A binding site that mixes exposed hydrophobic side chains with polar and charged ones poses a double problem: a partner must cover the nonpolar surface while compensating any polar group it deprives of water. The DUF2147 domain-containing protein presented such a site, spread over strands and loops, to a nanobody.

Target sequence: MRSIIIAAALALSAFTAQAAEPIEGNWKTASGATAQIAPCGGAYCVTLKSGKHNGKQIGKMSGSGESYKGEITDPETDKTYAGSGSVSGNSLKMRGCVMAVLCKTQTWSRL

Starting nanobody: QVQLVESGGGLVQAGGSLRLACIASGRIFGVEYEAWFRQAPGKEREFVAAIDWNEDSTYYGESVKGRFTISRDNAKNTVYLQMNRLKPEDTAVYFCAAIEFLPFGDPPFYVDFFWGQGTQVTVSS

Predicted structure:
């Protein structure tokens, strides 16, 4: 009597769930709105989740760890600026520039 | 609103110098940069130089770096552009600008430009 034990190797394919990057999550913007940063097509999309522009994507950032670069869009004017983000724990410094050299930084806090 | 009036443009030979002035009046609070731009016929407006209102840091476009110097006299609310070693390619209308980064709306970077009327600079060969 040969028992065929089909061991279903549960390939624990480790969900290659990549650990969430520090930029991911919900953030309180400088204006007090909620912004969500989540993976989108190999980058991280910034989407407003409250306020006048709820549901609008206002940025797309690439990077890893604590440093990210991309574009930021002003939802009032639809103008797009070069942007960067620097994560430090529960703080995200968002920087936008015009003409590459004229810049402003805002600090967002993790919610 | 801030109001800007340029002066000092004119005709100059190549290799010469001019000094432009931009006098600011009215509401200056909220301005973060003062800058010079230029526009040659048939071309888009080009960044020339800027000065940070608060930190006096200066910034230059690549085509003018080393030849032009931006400076500010706070007592006169005046920004200057010293233009040295002028070339025919520097021929343009030069505009003074004030730049505000406003906290309005959802983030992060609402930007307003306030423009002067422009002053013509013509560099002959």
């Amino acid at each position: 009597m040969r028992s065929i034990i089909i061991a279903a190797a549960l390939a624990l394919s480790a969900f290659t769930a990549q650990a969430a990057e520090p930029i991911e999550g919900n953030w309180k913007t400088a204006s007090g709105a909620t912004a969500q940063i989540a993976p989108c097509g190999g980058a991280y999309c910034v989407t407003l989740k409250s306020g006048k522009h709820n549901g609008k994507q206002i940025g797309k950032m690439s990077g890893s760890g604590e440093s990210y670069k991309g574009e930021i869009t002003d939802p009032e004017t639809d103008k797009t600026y070069a942007g960067s983000g620097s994560v430090s724990g529960n703080s995200l410094k968002m920087r936008g520039c015009v003409m590459a050299v004229l810049c402003k930084t805002q600090t967002w806090s993790r919610l | 609103q801030v109001q800007l009036v340029e002066s000092g443009g004119g005709l100059v030979q190549a290799g010469g110098s001019l000094r432009l002035a931009c006098i600011a009046s009215g509401r200056i609070f909220g301005v973060e940069y003062e800058a010079w731009f230029r526009q040659a016929p048939g071309k888009e407006r080009e960044f020339v130089a800027a000065i940070d209102w608060n930190e006096d840091s200066t910034y230059y476009g690549e085509s003018v770096k080393g030849r032009f110097t931006i400076s500010r006299d706070n007592a006169k609310n005046t920004v200057y552009l010293q233009m040295n070693r002028l070339k025919p390619e520097d021929t343009a209308v030069y505009f003074c600008a004030a730049i505000e980064f406003l906290p309005f709306g959802d983030p992060p970077f609402y930007v307003d430009f306030f423009w002067g009327q422009g002053t013509q600079v013509t560099v002959s060969s």

All structures were predicted, and all outcomes were computed from them rather than measured. Residues are numbered sequentially along each chain, not by an antibody scheme. Each variant was made from, and compared with, the best design to that point, called the parent sequence.

## Variant 1: F113W

With F113W, the predicted affinity stayed about where it was, and the parent sequence was kept. This CDR3 residue exchanged packing against target M99 for packing against V98, apparently an even trade between hydrophobic neighbours, while binder F109 lost target I72.

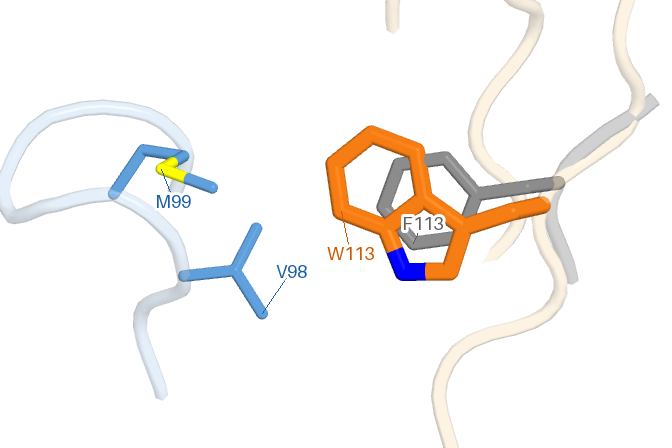
F113W beside target V98 and M99, with the old side chain gray, the new one orange and target residues blue. The close-ups each come from a single predicted structure, whose polar contacts are dashed; the description keeps to bonds found in a majority of the models.

## Variant 2: A50Y/P107M/Y110N

When A50Y/P107M/Y110N was made, predicted binding went down. In the parent sequence, A50 of CDR2 touched target L102, while in CDR3, P107 lay against target T29, L48, I58 and W108, and Y110 against T77. The discarded variant could not be placed reliably, and no single substitution could be blamed.

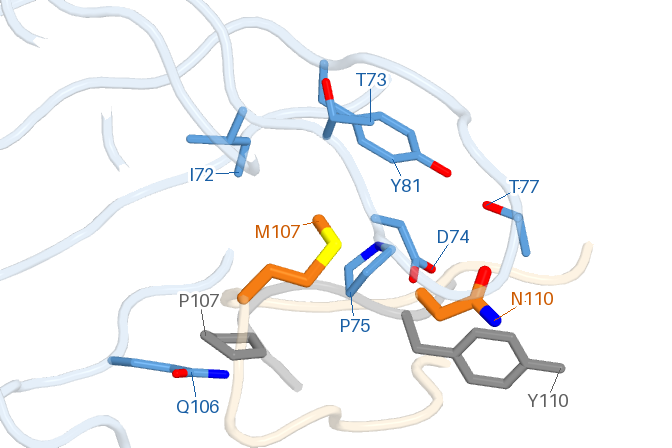
P107M and Y110N, with target residues including I72, D74, T77 and Y81.

## Variant 3: P107Y

The P107Y variant was predicted to bind about as strongly as the parent sequence and was not adopted. Tyrosine left the proline's largely hydrophobic patch for target P75 and made a backbone hydrogen bond to target Q106. Binder P108 picked up target W108, perhaps compensating, although binder F109 lost M94 and Q106.

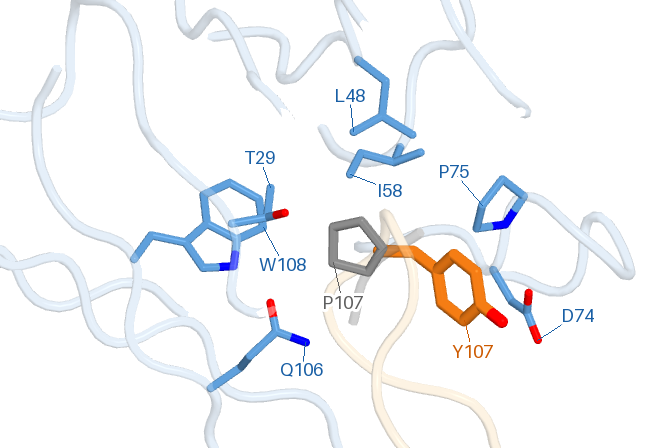
P107Y, with target residues including L48, I58, P75, Q106 and W108.

## Variant 4: F101V/P107R/Y110L

The computed result for F101V/P107R/Y110L was a loss, so the parent sequence stood. The F101 ring in CDR3 had rested on target C103 and K104. Shrinking it may have cost packing, but the other substitutions also altered contacting residues, and no dependable pose emerged.

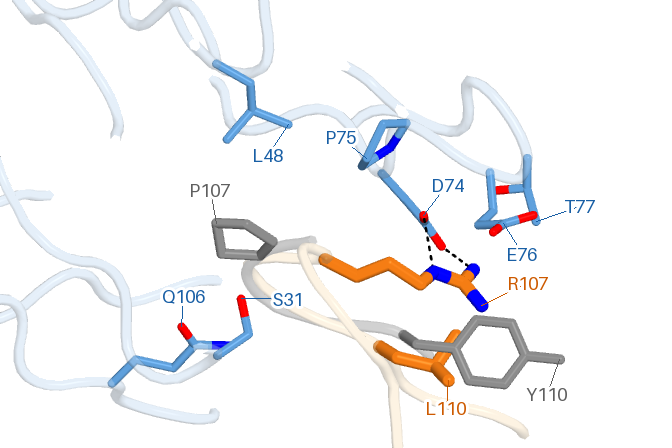
P107R and Y110L, with target residues including L48, D74, E76 and T77.

## Variant 5: Y33F

Between the parent sequence and Y33F, neither was the clearly better predicted binder, and tyrosine stayed. Removing this CDR1 hydroxyl eliminated a hydrogen bond to the backbone of target C103, but the ring kept L102 and added K104. The bond seemed dispensable, or was offset by repacking.

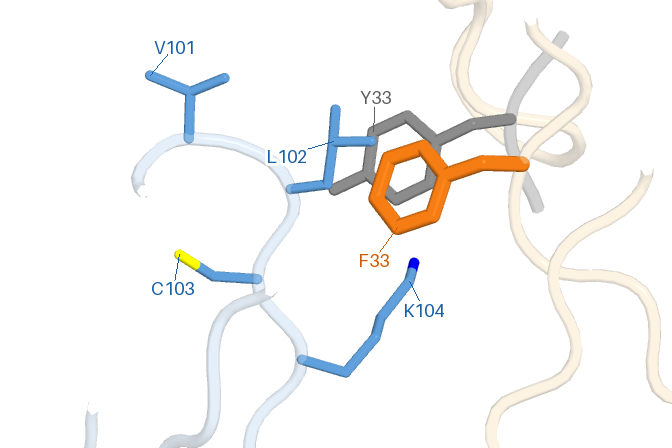
Y33F beside target V101, L102, C103 and K104.

## Variant 6: F101N

With F101N alone, the predicted affinity fell, and phenylalanine was retained. A small polar amide replaced the ring that had covered target C103 and K104. The variant's placement was uncertain, but the result suggested that this position needed nonpolar bulk.

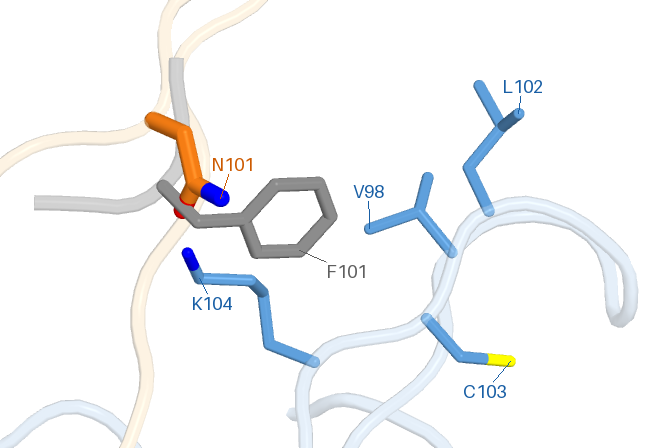
F101N beside target V98, L102, C103 and K104.

## Variant 7: F101N/G105A/D106K

Making F101N/G105A/D106K lowered predicted binding, and the set was dropped. G105 had grazed target S31, and D106 had lain against target L48; their replacements could not be located with confidence. F101N, already unfavorable alone, may have sufficed for the loss.

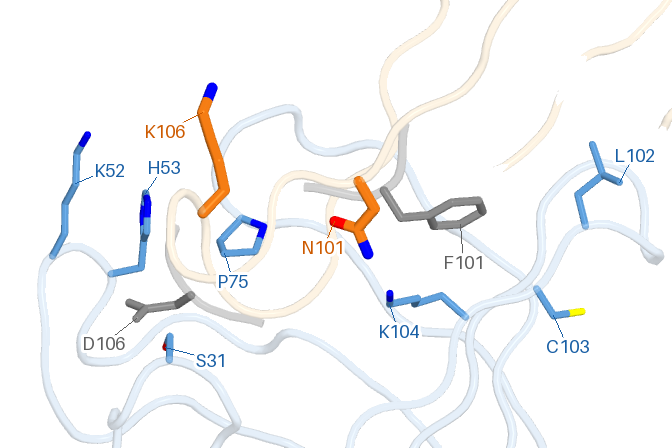
D106K and F101N laid onto the earlier design's pose, with target residues including K52, H53, C103 and K104.

## Variant 8: P103S/D106N/Y110K

The P103S/D106N/Y110K variant was predicted to bind more strongly and became the parent sequence. Where P103 had made no stable contact, serine brushed target A30, S31 and Q106. Residue 106 released target L48, residue 110 left target T77 for the fringe of D74 and E76, and binder P108 gained target W108. Removing an acid and adding a base plausibly suited those two carboxylates, though no substitution was isolated.

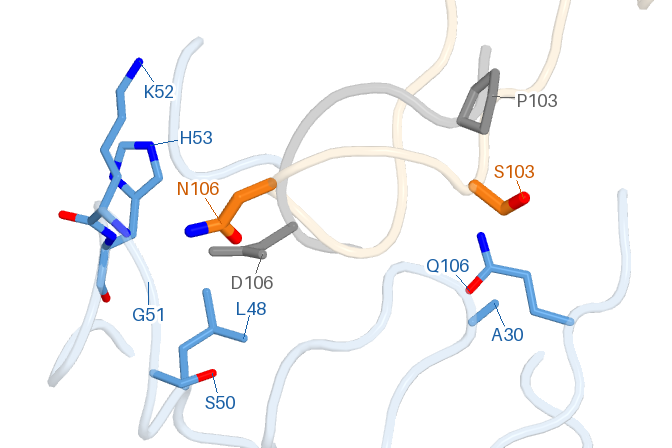
D106N and P103S, with target residues including A30, L48, K52 and Q106.

## Variant 9: F101Y

The prediction for F101Y was a loss, leaving the parent sequence unchanged. Tyrosine packed against target V98 and K104 rather than C103 and K104, and hydrogen-bonded to the L102 backbone, while binder K110 gained a salt bridge to target E76. These contacts did not explain the decline; the hydroxyl may have been costly to desolvate.

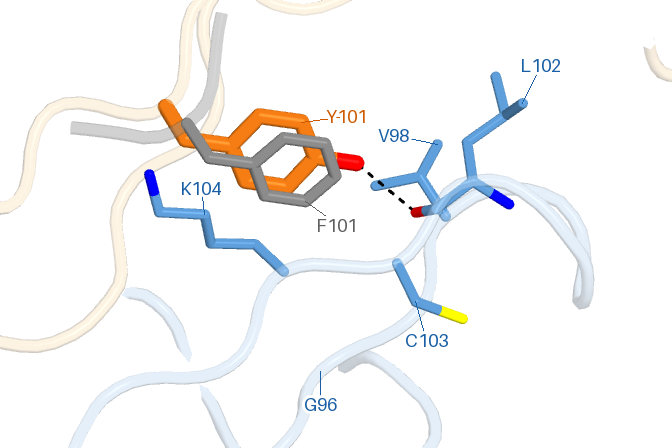
F101Y beside target G96, V98, L102, C103 and K104.

## Variant 10: S103L

Of the parent sequence and S103L, the better predicted binder was the parent, which was kept. Leucine exchanged serine's light contacts with target A30, S31 and Q106 for a glancing one with K104, apparently finding nowhere to bury its hydrophobic side chain.

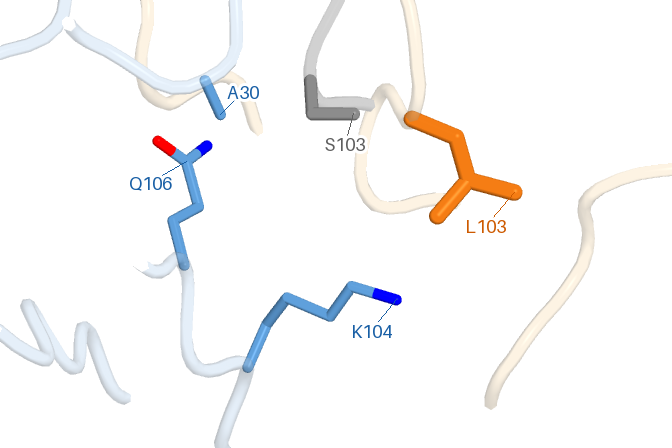
S103L near target A30, K104 and Q106.

## Variant 11: S103T/F109V/F113M

With S103T/F109V/F113M, the modelled affinity fell, and none was carried forward. T103 remained peripheral, V109 kept target I72 and G96 but traded Q106 for Y81, and M113 lost the target V98 contact that phenylalanine made in this parent. Binder Y59 also released target V101 and L102. Thinner hydrophobic packing was a likely cause, though not traceable to one substitution.

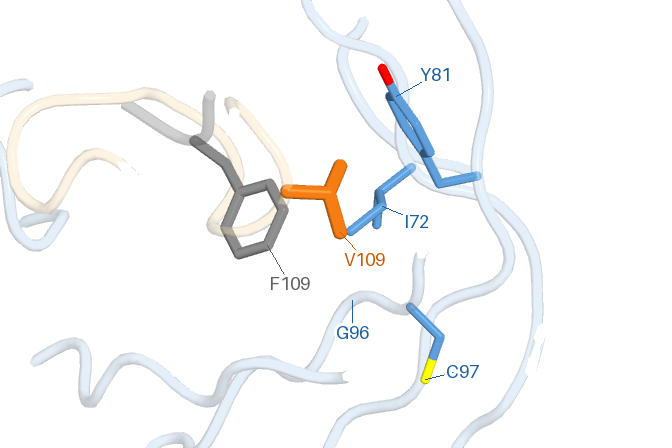
F109V with target I72, Y81, G96 and C97, the old binder laid onto the new pose.

## Variant 12: P107S

When P107S was made, predicted binding rose sharply, establishing a new parent sequence. The proline, by then resting on target P75 and E76, gave way to a serine hydrogen-bonded to target D74. Binder S103 gained a hydrogen bond to the target S31 backbone, and binder N106 settled against target K52 and E76, although P108 lost target W108. Proline cannot donate a hydrogen bond and restricts the backbone, so serine probably both satisfied the carboxylate and let CDR3 adjust.

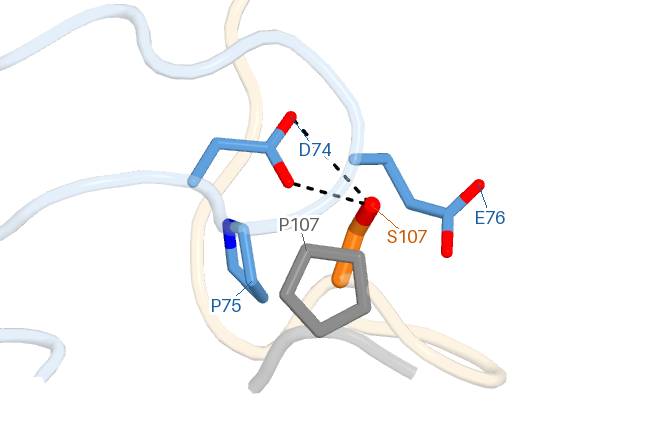
P107S beside target D74, P75 and E76.

## Variant 13: D56G

The D56G variant was expected to bind about as well as the parent sequence and was set aside. Neither residue at this CDR2 position engaged the target consistently.

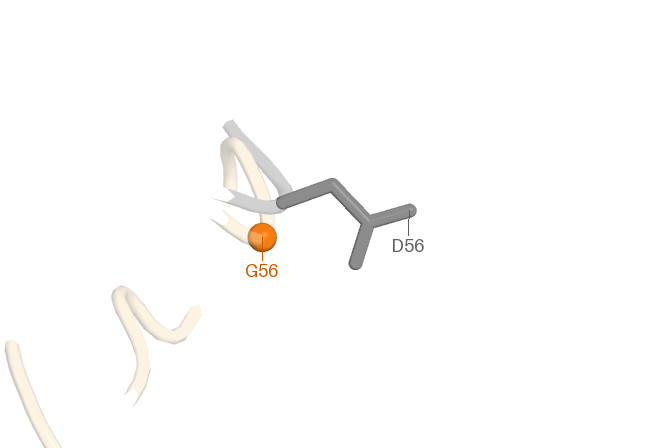
D56G, with no target residue close enough to draw.

## Variant 14: S107Q

The computed result for S107Q was a large loss, so serine remained. Glutamine lay against target E76 without the hydrogen bond to D74. The bond from binder S103 to target S31 and the packing of binder N106 also disappeared, despite a new backbone bond from G105 to target S31. Polarity alone seemed insufficient, glutamine probably being too long.

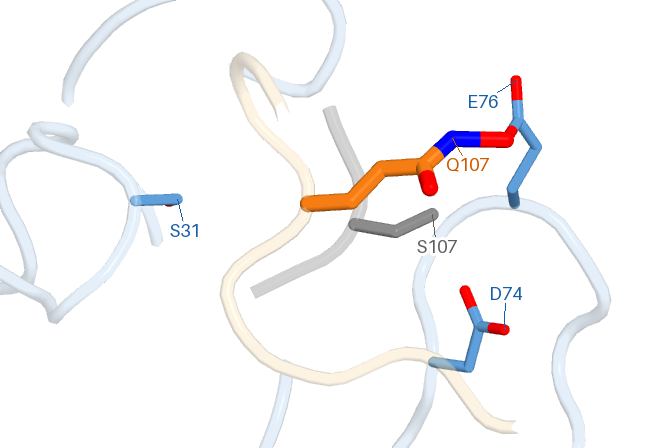
S107Q with target S31, D74 and E76.

## Variant 15: F104T

Of the parent sequence and F104T, the better predicted binder was the variant, which replaced it. Phenylalanine had only skimmed target S31, whereas the backbones of T104 and G105 now hydrogen-bonded to it, and binder S103 added a further bond. Removing an underused ring may have let the loops fit more closely, outweighing lost contacts with target P75, E76 and Y81.

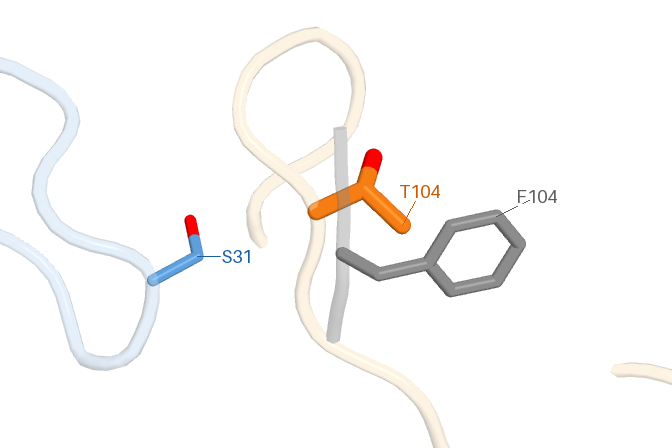
F104T beside target S31.

## Variant 16: V111P

With V111P, the predicted affinity hardly moved, and valine was kept. Proline, similarly compact and nonpolar, preserved packing against target Y81 and V98. Some hydrogen bonding to target S31 was lost, perhaps balanced by extra packing from binder F101 and S107.

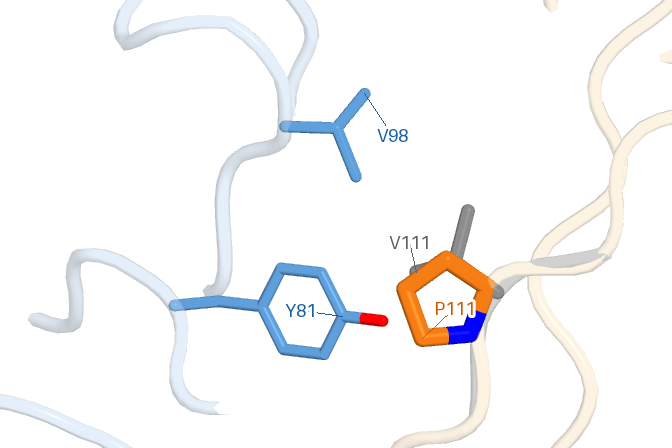
V111P beside target Y81 and V98.

## Variant 17: W53S

Making W53S left predicted binding essentially unchanged, and the parent sequence stood. Neither tryptophan nor serine at this CDR2 position held a lasting contact with the target, which probably explained the tolerance.

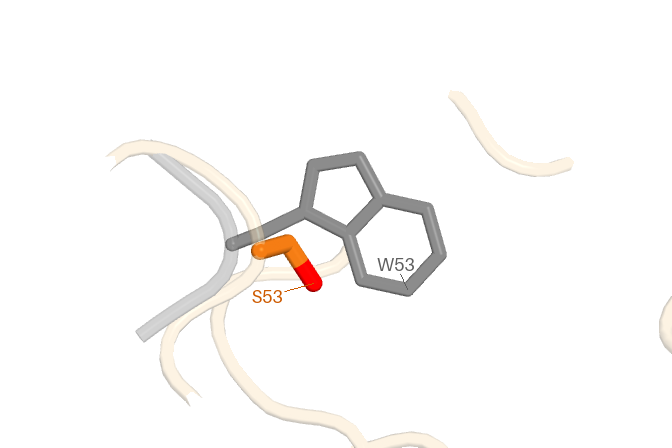
W53S, with no target residue near enough to show.

## Variant 18: L102R

The L102R variant was computed to bind about as strongly as the parent sequence and was not retained. Both side chains merely brushed target Q106, and a new salt bridge between binder K110 and target E76 brought no evident benefit.

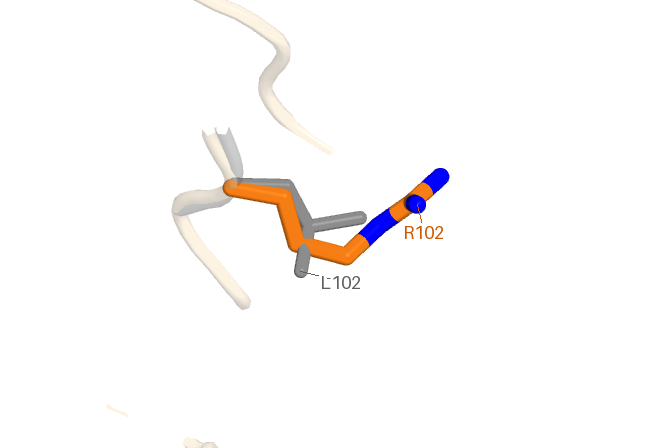
Binder substitution L102R, with no target residue close enough to draw.

## The resulting interface

The best design was variant 15, which carried P103S/F104T/D106N/P107S/Y110K. It had a confidently modelled interface and was predicted to bind far better than the starting nanobody.

Final sequence: QVQLVESGGGLVQAGGSLRLACIASGRIFGVEYEAWFRQAPGKEREFVAAIDWNEDSTYYGESVKGRFTISRDNAKNTVYLQMNRLKPEDTAVYFCAAIEFLSTGNSPFKVDFFWGQGTQVTVSS

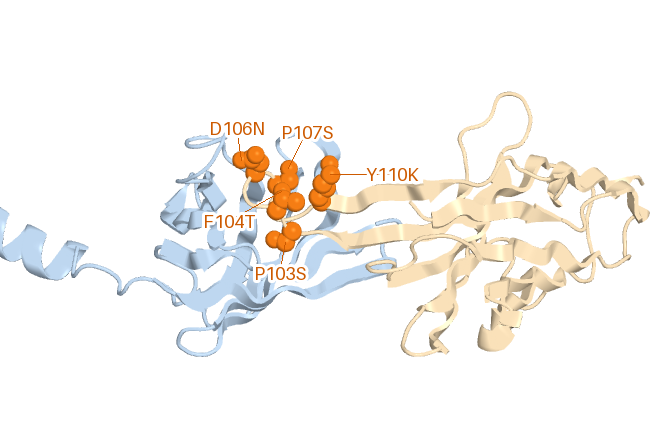
The whole final complex, with the target pale blue, the binder pale orange and side chains that differ from the start as orange spheres.

The predictions favored hydrophobic cover for one part of this site. Binder Y33, A50 and Y59 met target L102, framework F37 and F47 met M99, and F101 lay on C103 and K104, the latter also paired with binder E32. Binder F109, V111 and F113 together covered target I72, Y81, G96 and V98, and P108 occupied the patch at T29, L48 and I58. Phenylalanine was preferred at 101, whereas 33 and 113 each tolerated another aromatic residue and 111 accepted proline.

Against the target's polar residues, the predictions favored small hydrogen-bonding residues in CDR3: above all serine at 107 for target D74, then S103, T104 and G105 around target S31. N106 bonded to the target K52 backbone and K110 formed a salt bridge with D74, although their separate contributions were untested. The substitutions to avoid were asparagine or tyrosine at 101, leucine at 103 and glutamine at 107, and possibly the joint removal of the rings at 109 and 113. Those tried at binder positions 53, 56 and 102 made little predicted difference.